The starting design is a 77-residue helical minibinder that lies against bacterial adenylyl-sulfate kinase, mainly along its third helix. All structures and binding outcomes here are computed, and none has been measured.

Target: MVVWLIGLSGSGKTTLANEIVKNINKKNRNTILIDGDMIREIFNNDLGYSMDDRLLNAQRICQLGKLLDKQGVNVVCAILSIFPETRAWNRENIENYYEVYIDTPIEVLIERDSKGLYSKFKRGEISDVAGMDIKFPIPNKADLVIKNISSKKAFLKFSKPIIDKILES

Starting binder: GVKKALKDVKKALKDLDKLIKKTKNKQHKKAMKKIKDFVKKSIKGMSKDMSDKEKKEFYKLLAGIVKLVIKQLSKQN

On that helix, binder Leu61, Ile65 and Leu68 cover a hydrophobic patch that includes target Ile34, Phe43, Leu64 and Leu67. Around it, binder Glu57, Lys60 and Lys71 form salt bridges with target Arg60, Asp46 and Glu41 respectively, while binder Gln72 and Gln76 hydrogen-bond to the backbone of a target strand. The second helix adds a flanking surface.

The first candidate changes lysine 34 to asparagine, and for binding the swap is predicted to be neutral. Both side chains only graze target Gln71 from the second helix, so little changes. Lysine stays.

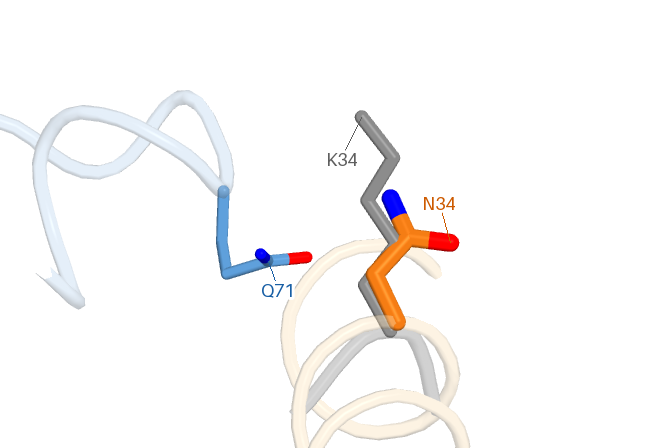
Lysine 34 to asparagine beside target Gln71, with the old side chain gray, the new one orange and the target blue. Only one of the repeated predictions is pictured each time, with dashes for its possible hydrogen bonds; the text goes by what most predictions agree on, which may be fewer bonds.

Introducing glutamine 27 to histidine, phenylalanine 38 to arginine and glycine 64 to tryptophan is expected to lower binding sharply. No reliable pose emerges. Arginine puts a charge where a ring lay against target Leu67, and tryptophan may crowd target Phe43 and Leu64, but no swap can be singled out.

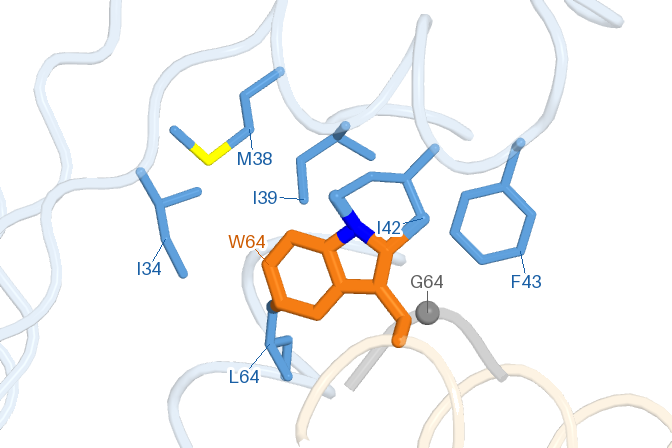
Glycine 64 to tryptophan among target Ile42, Phe43 and Leu64.

Next come glutamate 57 to phenylalanine and lysine 60 to histidine, which together badly hurt predicted binding. The binder cannot be placed with confidence, plausibly because it gives up the charges that paired with target Arg60 and Asp46.

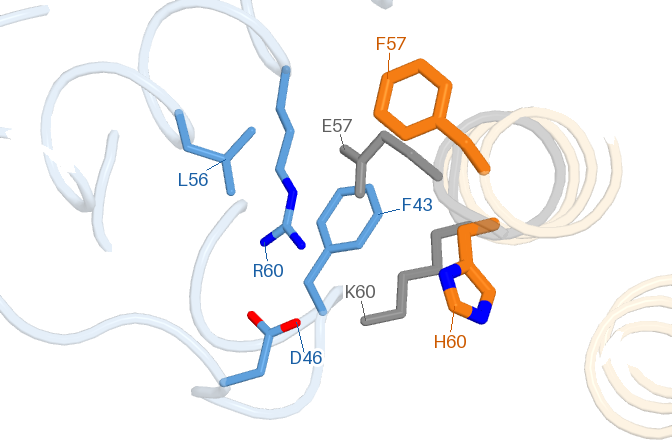
Glutamate 57 to phenylalanine and lysine 60 to histidine near target Phe43, Asp46 and Arg60.

Swapping lysine 34 to arginine makes a stronger predicted binder. Where lysine only brushed target Gln71, arginine rests against it and hydrogen-bonds to its backbone. Its longer reach and broad guanidinium group probably make that possible, and the swap carries forward.

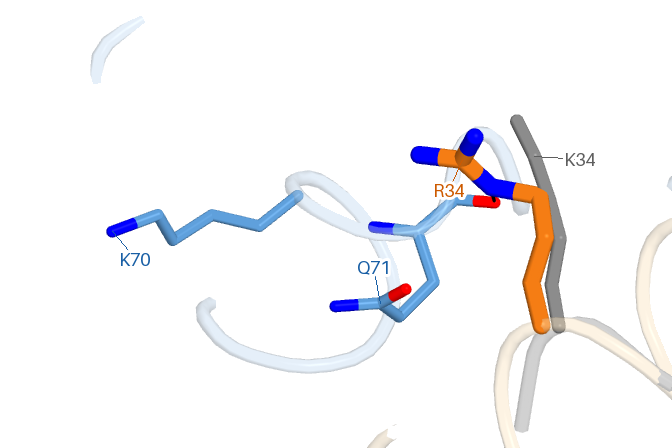
Lysine 34 to arginine beside target Lys70 and Gln71.

If phenylalanine 38 to leucine and leucine 61 to serine are introduced, binding is predicted to weaken greatly. The pose is uncertain, but both original residues touched target Leu67. Shrinking them, and making one polar, likely leaves hydrophobic surface poorly covered.

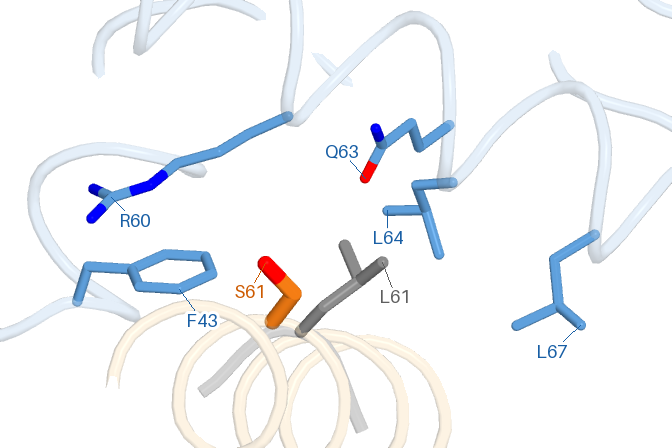
Leucine 61 to serine facing target Gln63, Leu64 and Leu67.

When glutamine 27 to leucine enters the best design so far, modelled binding holds steady. The hydrogen bond to target Asn30 uses the binder's backbone, so it survives. Leucine gains contact with target Asn28, while binder Ala31 loses touch with target Asn30. Glutamine stays.

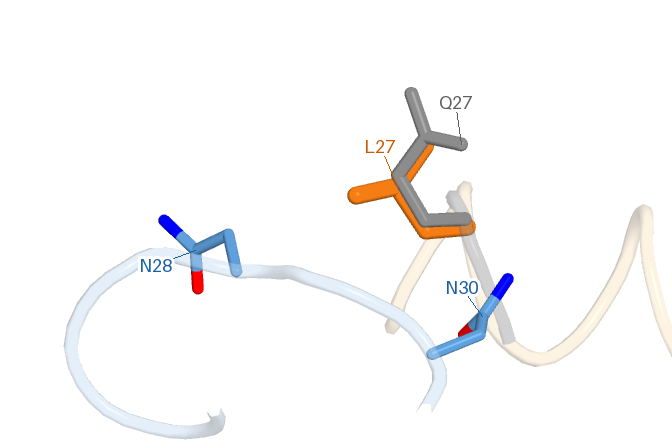
Glutamine 27 to leucine beside target Asn28 and Asn30.

Combining aspartate 8 to asparagine, arginine 34 to glutamate and glutamate 57 to arginine is highly detrimental to predicted binding. No dependable pose remains. Binder Asp8 had no steady contact, so the charge reversals are likelier causes: glutamate cannot donate the hydrogen bond to target Gln71, and arginine would face the positive target Arg60.

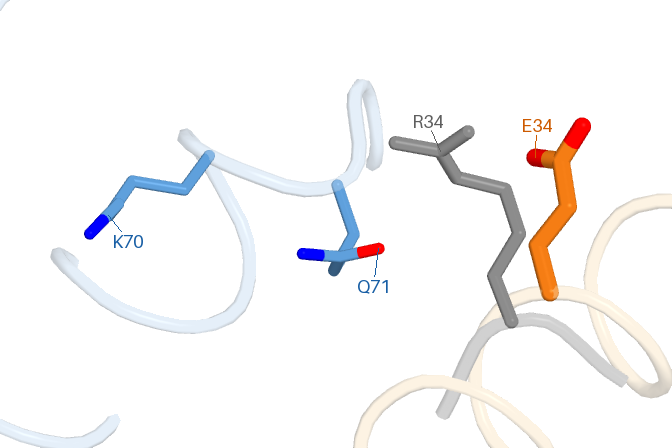
Arginine 34 to glutamate beside target Lys70 and Gln71.

Introducing glutamine 27 to arginine, lysine 60 to arginine and glutamine 72 to leucine lowers computed binding steeply. Binder Arg60 keeps lysine's contacts, while position 27 shifts from target Asn30 to Asn28 and neighbouring contacts with that loop disappear. Binder Leu72 still touches target Ile32 but loses Met38 and the backbone hydrogen bond to Leu33. That bond, which a hydrocarbon side chain cannot make, may account for part of the drop.

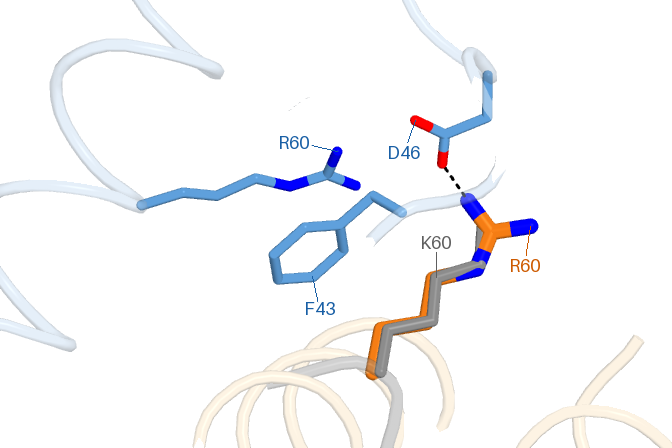
Lysine 60 to arginine near target Phe43, Asp46 and Arg60.

Glutamate 57 to glycine is evaluated alone, and it hurts predicted binding. The salt bridge to target Arg60 vanishes with nothing in its place. This suggests the contact is useful, though flexible glycine may also loosen the helix.

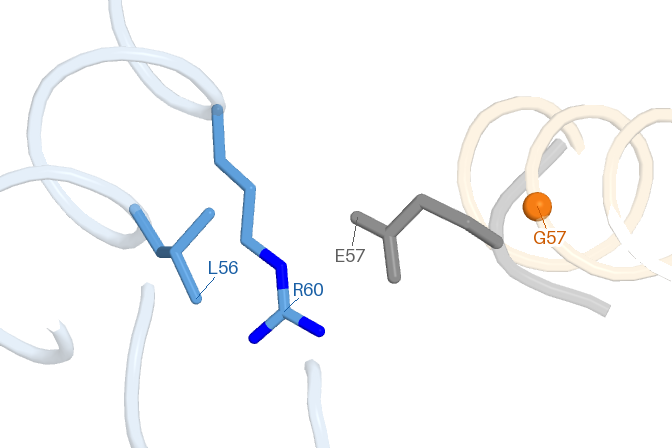
Glutamate 57 to glycine near target Leu56 and Arg60.

Swapping asparagine 25 to lysine and isoleucine 65 to leucine leaves the design a stronger predicted binder. Binder Leu65 meets the same target Leu64, Leu67 and Leu68 as before. In the binder's loop, Lys25 drops the hydrogen bond to target Asn28, whose backbone now bonds with binder Gln27. The contacts don't clearly explain the gain, and both swaps carry forward.

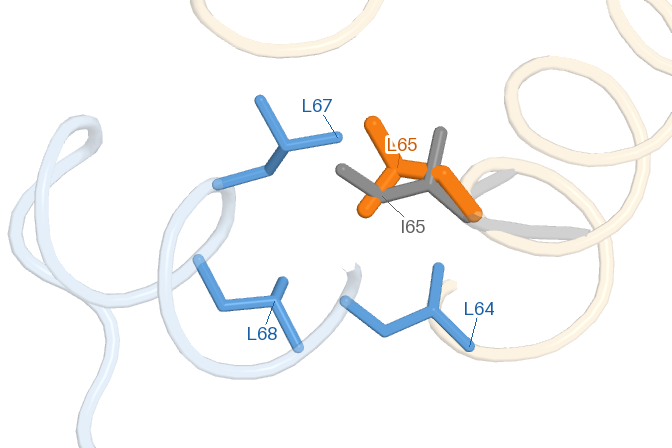
Isoleucine 65 to leucine against target Leu64, Leu67 and Leu68.

If leucine 61 to glutamate and leucine 73 to phenylalanine go in, binding is expected to become far weaker. Binder Glu61 only skims the patch that leucine covered, and the nearby salt bridge to target Arg60 breaks. Binder Phe73 settles against target Asn30 and Ile32, but this apparently cannot offset a charge on a greasy surface.

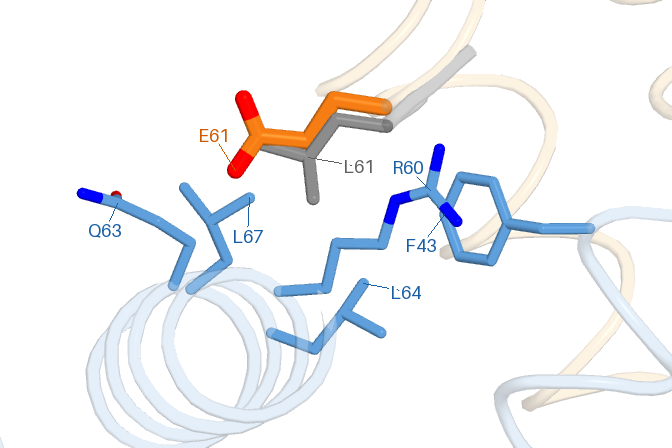
Leucine 61 to glutamate near target Phe43, Gln63, Leu64 and Leu67.

When glutamate 57 to valine, lysine 60 to arginine and leucine 65 to arginine enter the best design so far, predicted binding declines severely. There is no trustworthy pose to inspect. Valine cannot form the salt bridge, and binder Arg65 would presumably bury a charge among the target's leucines.

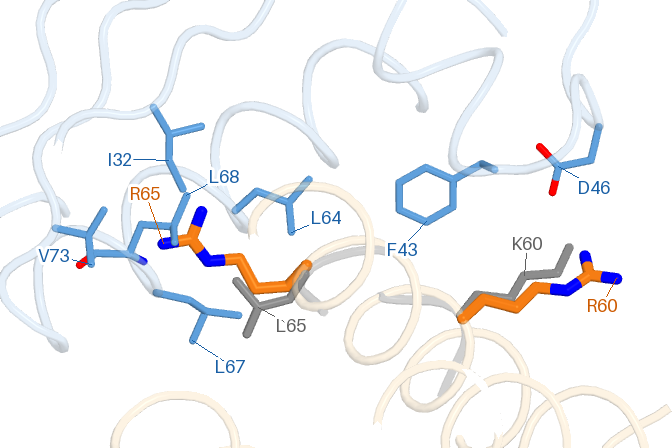
Leucine 65 to arginine and lysine 60 to arginine, laid onto the earlier design's pose, near target Asp46, Leu64, Leu67 and Leu68.

Together, leucine 65 to isoleucine, glutamine 72 to valine and glutamine 76 to arginine are strongly detrimental to modelled binding. Binder Arg76 keeps the hydrogen bonds to target Asn25 and Thr31, but binder Ile65 retains only target Leu68. Binder Val72, like leucine earlier, loses target Met38 and the bond to Leu33, again hinting that glutamine matters here.

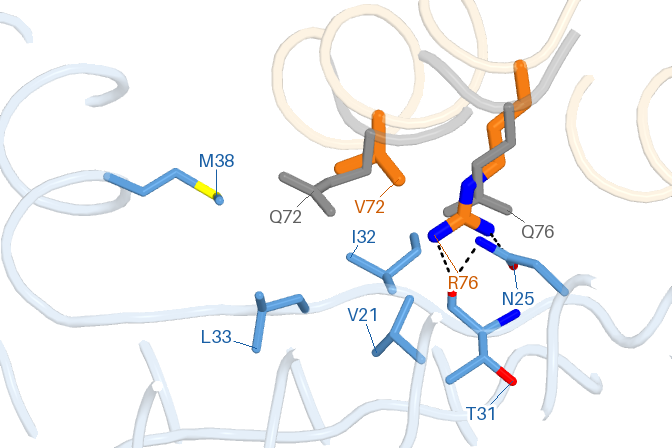
Glutamine 72 to valine and glutamine 76 to arginine near target Asn25, Thr31, Ile32 and Leu33.

Introducing glutamate 57 to proline, leucine 61 to alanine and leucine 65 to isoleucine is predicted to lower binding drastically. The binder's placement is unresolved. Proline removes the charge and may distort the helix, while alanine is probably too short to cover target Leu64 and Leu67.

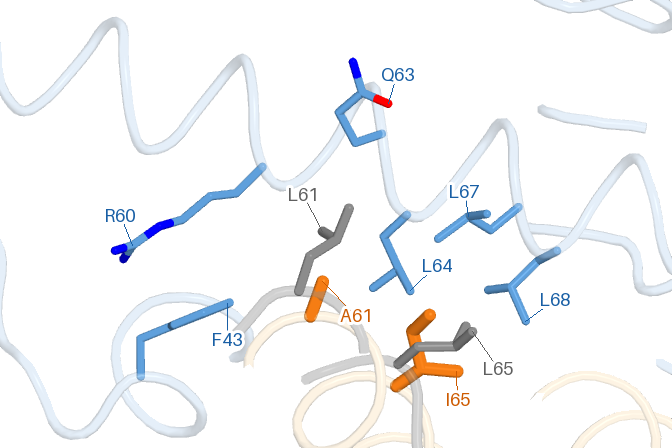
Leucine 61 to alanine and leucine 65 to isoleucine facing target Leu64, Leu67 and Leu68.

Another candidate pairs glutamate 57 to tryptophan with lysine 71 to tyrosine, which neither helps nor hurts predicted binding. The salt bridges to target Arg60 and Glu41 go, but tryptophan leans on target Gln63, tyrosine keeps contact with target Met38, and binder Leu68 gains target Ile39. New packing may compensate for the lost charge pairs. Neither swap is kept.

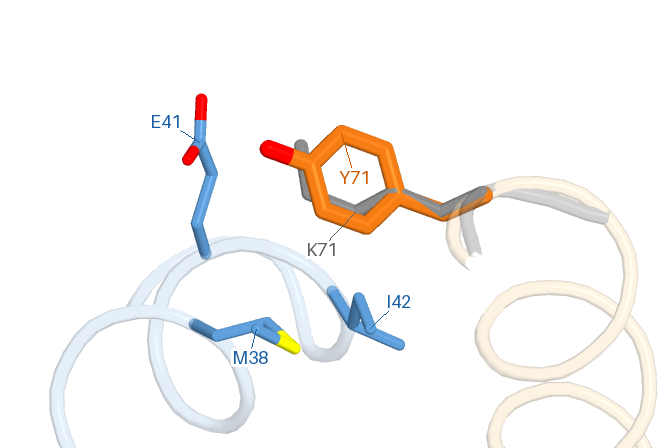
Lysine 71 to tyrosine near target Met38, Glu41 and Ile42.

Swapping glutamine 27 to asparagine, leucine 61 to isoleucine and glycine 64 to alanine yields a stronger predicted binder. Binder Asn27 adds a hydrogen bond to target Asn30, and binder Ile61 trades target Gln63, Leu64 and Leu67 for Phe43 and Arg60. Alanine's methyl group meets target Phe43 and Leu64, which glycine hardly reached. Binder Leu68 also gains target Met38, Ile39 and Leu64 while leaving Ile32. A snugger hydrophobic core is a plausible reason, though the swaps cannot be credited separately. All are kept.

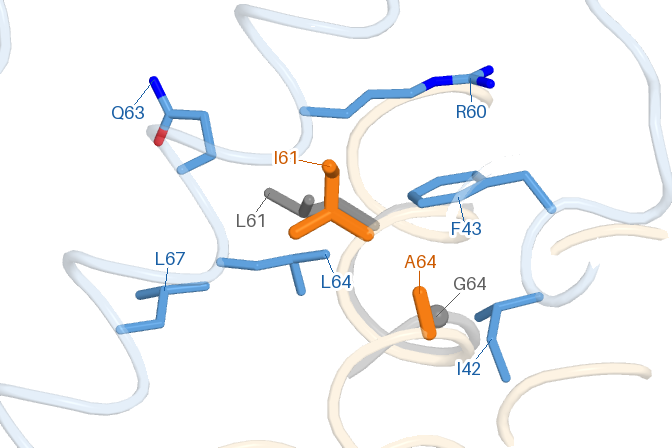
Leucine 61 to isoleucine and glycine 64 to alanine near target Phe43, Arg60 and Leu64.

That candidate is the overall best, with a confidently modelled interface and far better predicted binding than the start. It carries Lys25, Asn27, Arg34, Ile61, Ala64 and Leu65.

Final binder: GVKKALKDVKKALKDLDKLIKKTKKKNHKKAMKRIKDFVKKSIKGMSKDMSDKEKKEFYKILAALVKLVIKQLSKQN

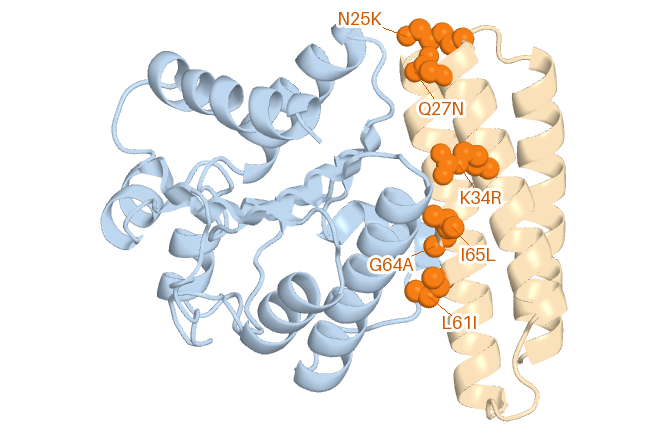
The final complex, with the target pale blue, the binder pale orange and side chains that differ from the start as orange spheres.

Against this target, the predictions favor a hydrophobic stripe along the binder's third helix: isoleucine or leucine at 61 and 65, a small alanine at 64 and leucine at 68, flanked by Ile35 and Phe38 on the second helix. Around that core they favor hydrogen bonders, with binder Arg34, Gln72 and Gln76 reaching the target's backbone and binder Asn27 engaging its loop. Arg34 is the only gain isolated by a single swap. Binder Glu57, Lys60 and Lys71 complement the target's charges, although aromatic residues at 57 and 71 together are tolerated.

The predictions disfavor glycine at binder position 57. With less certainty, because the swaps come in groups, they also disfavor charges at 38, 61 or 65, small residues at 61, a bulky ring at 64, reversed charges at 34 and 57, and hydrophobic replacements for Gln72.